# Reading a minibinder interface on a DUF3467 protein

The target is a DUF3467 domain-containing protein from a Thermoproteota archaeon, possibly just one domain of it.

Target sequence: MMQRKKIQIRETPSTITPVFADEAMVGISIKAVSRGGDVKKEGVVRLGFIDVLRGQMVAEIVLLPETAKALYNALGATLKKLEEELKSKEIPKPAQQGEVSTEYIG

Starting minibinder, 81 residues: NEKEERQRRKAEIIYNYFLSEAEEIIAEVTNGKPADIKVDIDISYHEDGSVSGTLEIEITMEDEEGEKSYDYFYFELTIRN

Computed backbone of the complex, before any changes:
């Protein structure tokens, strides 16, 4: 692992603070209007993110179907990349003796 | 036993979220106007200790001109072991 202060140029603090969630509620809503046998339907995807230990829903988000599909694909691709990165790295080197392991400091 | 107690707690969490969500949705959609409303909450207990639930809401309304509208909501939530 790289040294924290030497890893890279320090990032500018975000104005959005990350919030923890460990479960997700996924849903849809559909509105249908019927006139003269013609039916028009519109729908959205609704997401709710929950911190179960705190007993709180920490975010609710409404997505257009196209946005939800894009999110679904991006999540799938990103999770595959995460899985590959976790498998392909041997961050702890095999230590056969009392030798000190090398940290990834940069 | 402890497993059953933990699953009942998970079920209670899901039920309370779904009830709160349904109340908010009904209030927002109907805005105090007459409506035909159906709510269905289903809770399932699984062998691995997880609990899942579904919420369905159907709201049928008619405006002053006699035009009907239909709102449908469906949610899934699983709390893993």

The site centres on a target strand running from D22 to R35, with R46, I50, V52, M57 and E60 nearby. The binder's third strand pairs with that strand through backbone hydrogen bonds, and its first helix lies alongside. Every structure and outcome here is predicted, and no binding measurement enters the account.

Each round mutates the incumbent, the best binder so far.

## Round 1: E67D

Problem: Binder E67 rests against target V33 and forms a salt bridge with R35. If we swap in the shorter aspartate, is the predicted hold any different?

Solution: Not really, and the incumbent stays. D67 leaves V33 but lies against R35 and keeps the salt bridge, so either acid seems adequate.

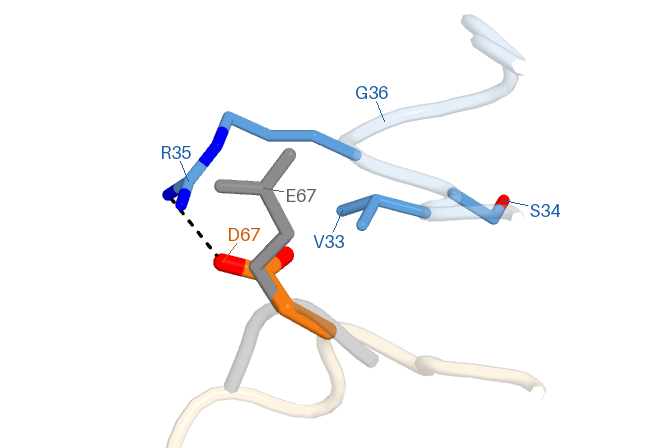
E67D beside target V33, S34, R35 and G36, with the old side chain gray, the new one orange and target residues blue. Only one of the repeated predictions is pictured each time, with dashes for its possible hydrogen bonds; the text counts only contacts that most of the models share.

## Round 2: L77S

Problem: Binder L77 makes hydrophobic contact with target M25 and I50. Would you expect L77S to help engagement?

Solution: No, predicted engagement seems unaffected, and L77 stays. In a different pose, S77 touches M25 but not I50. The contacts do not explain why losing the leucine is tolerated.

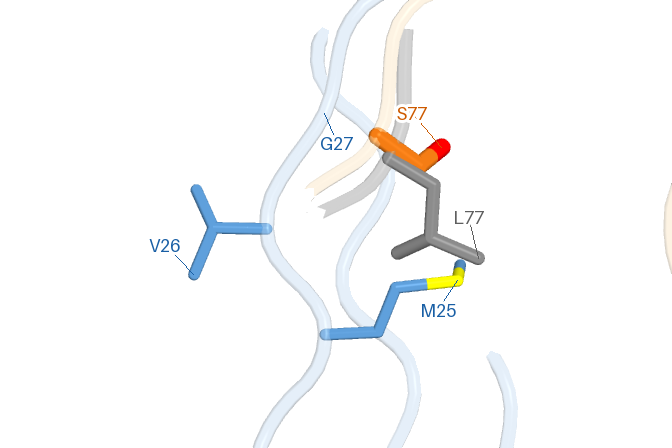
L77S near target M25, V26 and G27, with the designs superimposed.

## Round 3: F75D

Problem: The ring of binder F75 lies across target M25, G27 and R46. Does F75D weaken predicted binding?

Solution: Yes, it does, so F75 stays. The pose changes, and D75 hydrogen-bonds to target S29 instead. Glycine has no side chain, so G27 leaves a space that a ring can probably cover and a small acid cannot.

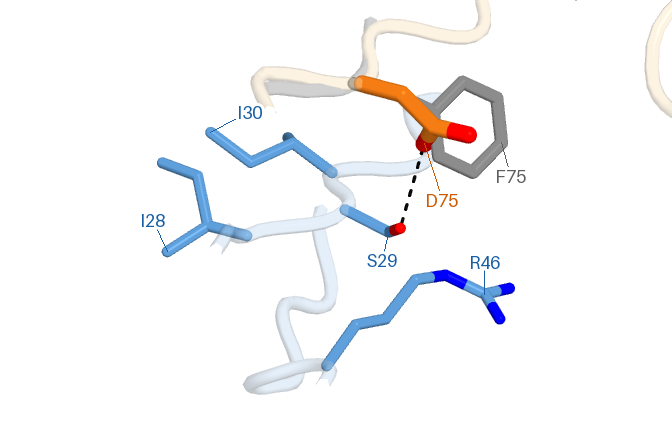
F75D near target I28, S29, I30 and R46, with the designs superimposed.

## Round 4: F75I

Problem: F75I puts an aliphatic side chain in place of that same binder ring over target M25, G27 and R46. Does it show enhanced predicted affinity over the incumbent?

Solution: No, it is greatly diminished, and F75 stays. The variant cannot be placed reliably, so we have no contacts to read. Together with F75D, this suggests that the flat ring matters and hydrophobicity alone is insufficient.

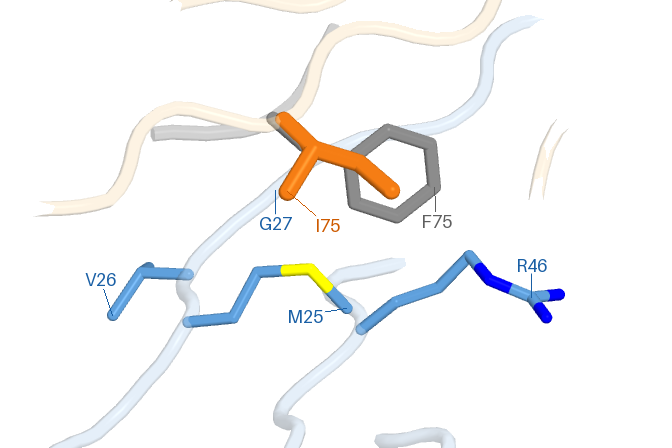
F75I near target M25, V26, G27 and R46, with the designs superimposed.

## Round 5: I79H

Problem: Binder I79 sits against target V52. May I ask whether I79H reduces the modelled hold?

Solution: Yes, the modelled hold is reduced, and I79 stays. H79 only grazes target E23, while binder R80 loses its salt bridge to E23 and its hydrogen bond to the D22 backbone. The nonpolar contact probably secures this end of the strand.

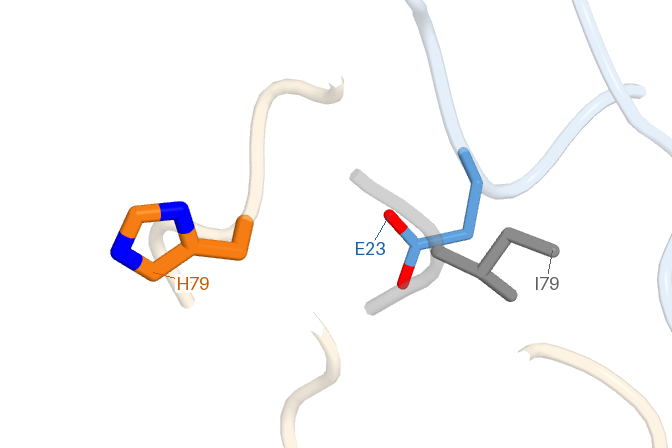
I79H near target E23, with the designs superimposed.

## Round 6: K68W

Problem: Binder K68 just brushes target V33 and S34. If we swap in tryptophan, does the predicted hold change?

Solution: Yes, it is predicted to hold on better, and K68W joins the incumbent. W68 lies against target A32, V33, S34 and V39 and makes a backbone hydrogen bond with S34. Binder E67 moves from V33 onto R35 and bonds to the G36 backbone. The large ring likely covers nonpolar surface while extending the strand pairing.

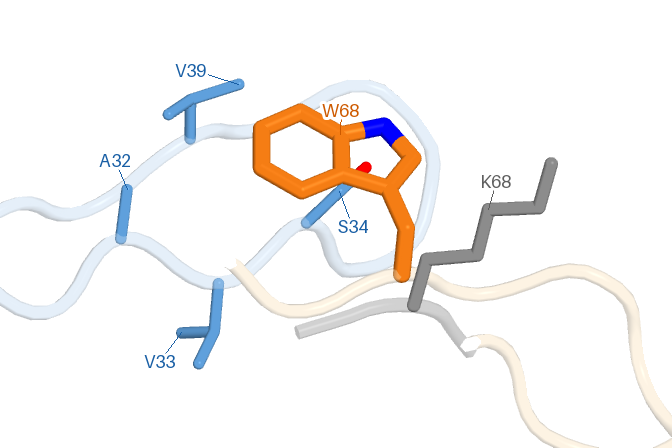
K68W with target A32, V33, S34 and V39.

## Round 7: E21K

Problem: Binder E21, on the helix, forms a salt bridge with target R46 but sits near the like-charged E60. Would you expect E21K to help?

Solution: Yes, it should help predicted engagement, and we carry it forward. K21 forms a salt bridge with E60. Turning that repulsion into attraction apparently outweighs giving up R46.

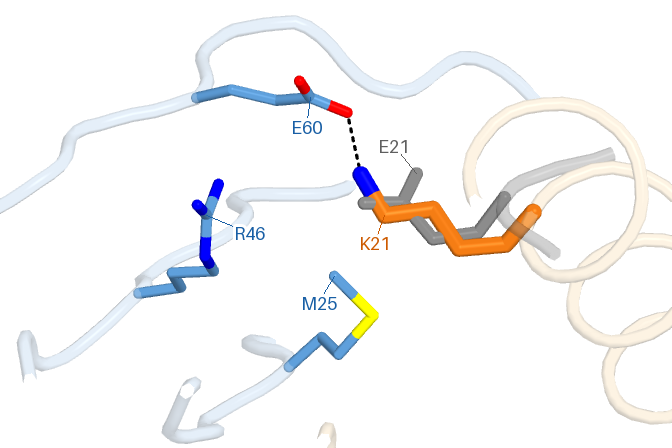
E21K with target M25, R46 and E60.

## Round 8: S69Y

Problem: Binder S69 makes only glancing contact with target K31, A32 and V33. Does S69Y weaken predicted binding?

Solution: Yes, it does, and S69 stays. Y69 settles against V33, but binder W68 loses target A32 and V39. The new contact may come at the expense of its neighbour's fit.

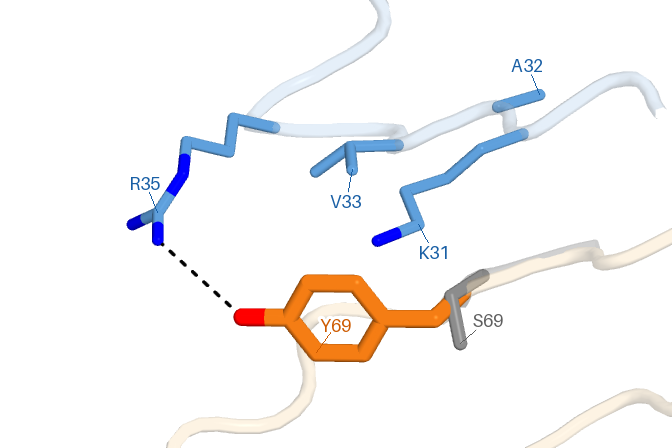
S69Y with target K31, A32, V33 and R35.

## Round 9: Y70D

Problem: Binder Y70 rests on target A32 and pairs with its backbone. Does Y70D show enhanced predicted affinity?

Solution: No, it is sharply diminished, and Y70 stays. The pose shifts: D70 pairs with target S34, and W68 loses both its own bond there and its A32 contact. The helix gains contacts with target I50 and E60, but binder K21 nears the like-charged R46. Aspartate favors strands poorly and may upset their alignment.

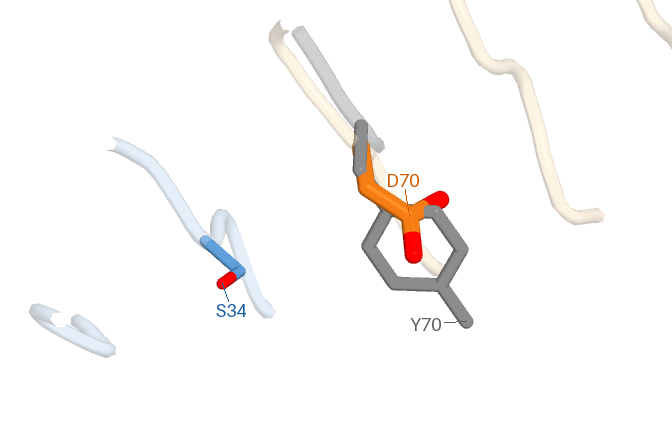
Y70D near target S34, with the designs superimposed.

## Round 10: S69A

Problem: S69A removes the hydroxyl from the binder serine that skims target K31, A32 and V33. Tell me, does that reduce the predicted hold?

Solution: Yes, the predicted hold is reduced, so S69 remains. A69 still skims K31 and A32, but binder W68 loses side-chain contact with A32 and S34, and E67 loses its G36 bond. Since larger and smaller replacements both disturb W68, serine may help position it.

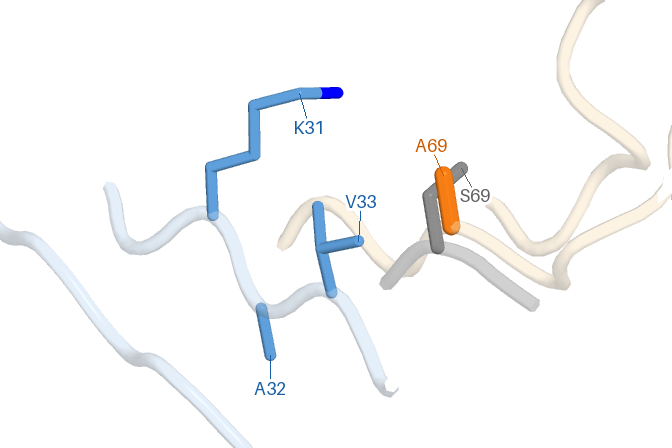
S69A with target K31, A32 and V33.

## Round 11: Y72Q

Problem: Binder Y72 covers target I28 and I30 and pairs with the I30 backbone. If we swap in glutamine, is the modelled hold any different?

Solution: Yes, it loses hold in the prediction, and Y72 stays. Q72 keeps the backbone bond but covers neither isoleucine. A polar amide is probably a poor partner for this greasy patch.

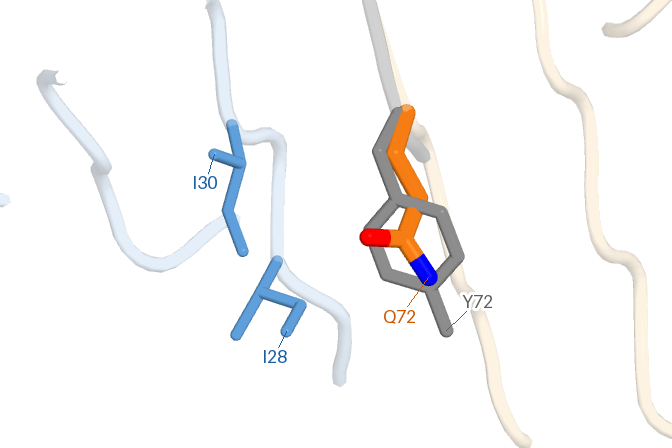
Y72Q with target I28 and I30.

## Round 12: Y17I

Problem: In the incumbent, binder Y17 touches target M25 and M57 and hydrogen-bonds to E60. Would you expect Y17I to help engagement?

Solution: Yes, it is predicted to help, and the incumbent takes it up. I17 meets target I50, while binder I13 reaches G55 and F18 reaches M25. The smaller side chain may let the helix seat better. That apparently outweighs binder Y72 leaving I28 and binder E24 approaching the like-charged E60.

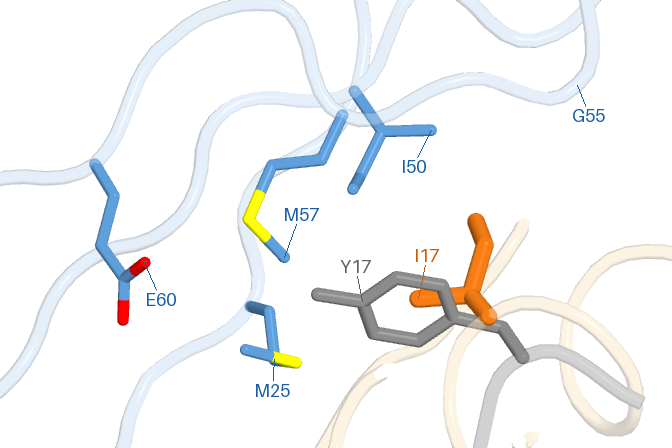
Y17I with target M25, I50, G55, M57 and E60.

## Round 13: Y70H

Problem: Binder Y70 still has side-chain and backbone contact with target A32. Does Y70H weaken predicted binding?

Solution: No, predicted binding looks unaffected, and Y70 stays. H70 loses the side-chain contact but keeps the backbone bond. Set beside Y70D, this suggests that the pairing matters more than the tyrosine itself.

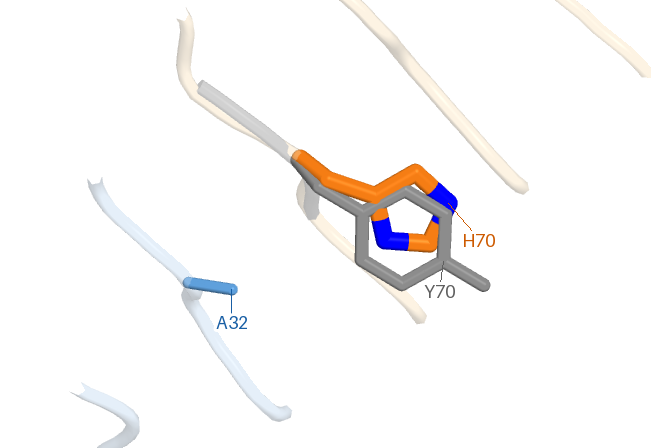
Y70H with target A32.

## Round 14: Y74I

Problem: Binder Y74 now engages target I28 only through the backbone. Does Y74I show enhanced predicted affinity?

Solution: No, it is comparable, and Y74 stays. I74 keeps the bond and adds side-chain contact with I28, which seems to contribute little.

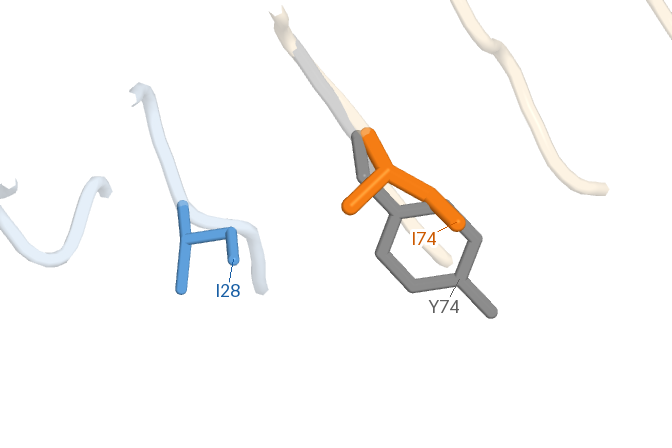
Y74I with target I28.

## Round 15: F73Y

Problem: Binder F73 leans on target S29 and R46. What do you say: does adding a hydroxyl with F73Y reduce the predicted hold?

Solution: No, the predicted hold is unaffected, and F73 stays. Y73 meets the same residues, and binder W68 picks up contact with V33. The shared ring probably does the work.

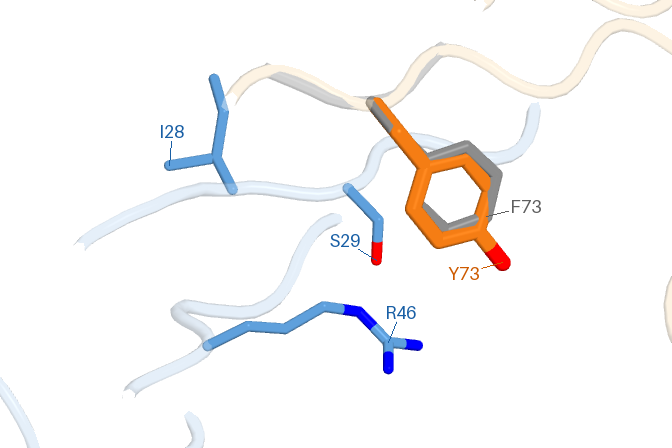
F73Y with target I28, S29 and R46.

## Round 16: D63E

Problem: Binder D63, on the second strand, only brushes target R35. If we swap in the longer glutamate, does the predicted hold change?

Solution: Not really, so D63 stays. E63 finds no lasting target contact, and binder E67 loses its G36 bond. Both interactions appear marginal.

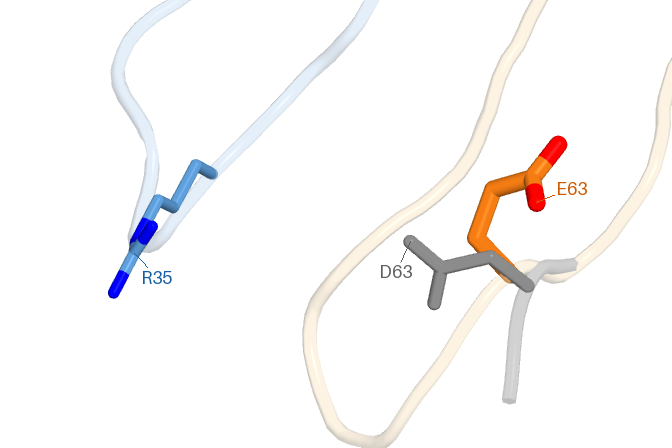
D63E near target R35.

## Round 17: Y74R

Problem: Y74R puts a positive charge where the binder pairs with the backbone of target I28. Would you expect it to help?

Solution: No, predicted engagement seems unaffected, and Y74 stays. R74 keeps the backbone bond, and binder K21 gains contact with target M57. With tyrosine, isoleucine and arginine all comparable, this position likely contributes mainly through its backbone.

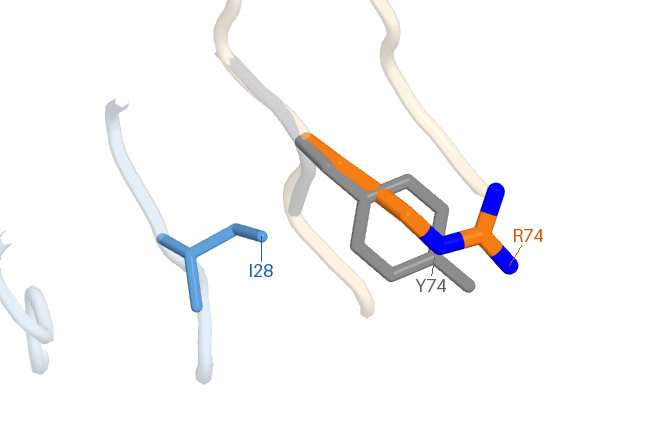
Y74R with target I28.

## What this target wants from a binder

The best design carries K68W, E21K and Y17I. It is predicted to bind far better than the start, with a confidently modelled interface.

Final sequence: NEKEERQRRKAEIIYNIFLSKAEEIIAEVTNGKPADIKVDIDISYHEDGSVSGTLEIEITMEDEEGEWSYDYFYFELTIRN

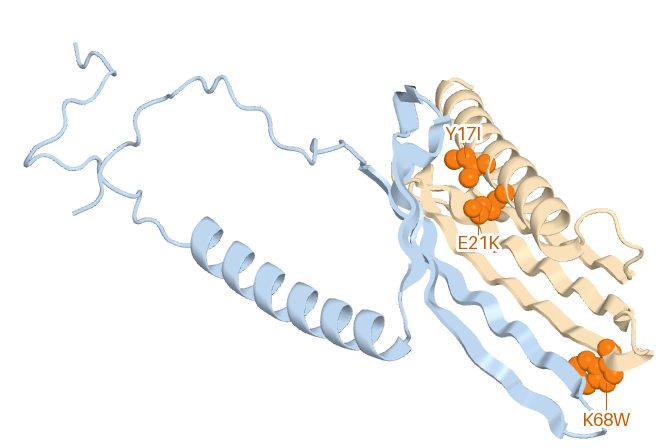
The final complex, with the target pale blue, the binder pale orange and side chains that differ from the start as orange spheres.

The predictions favor a continuous strand pairing, with binder positions 68, 70, 72, 74 and 76 bonded to target S34, A32, I30, I28 and V26. Along that strand, they favor tryptophan at 68 against target V39, serine at 69, an aromatic at 72 over I30, and phenylalanine at 75 over M25 and G27. Isoleucine at 79 against target V52 appears to support binder R80's salt bridge with E23.

On the binder helix, they favor a compact hydrophobic side chain at 17 facing target I50, and a positive charge at 21 facing E60. Binder positions 63, 67, 73, 74 and 77 tolerate the substitutions tried, and 70 accepts histidine.

The predictions argue most strongly against aspartate at binder position 70 and against losing the ring at 75. They also advise against replacing S69, or putting glutamine at 72 or histidine at 79, where the target offers nonpolar partners.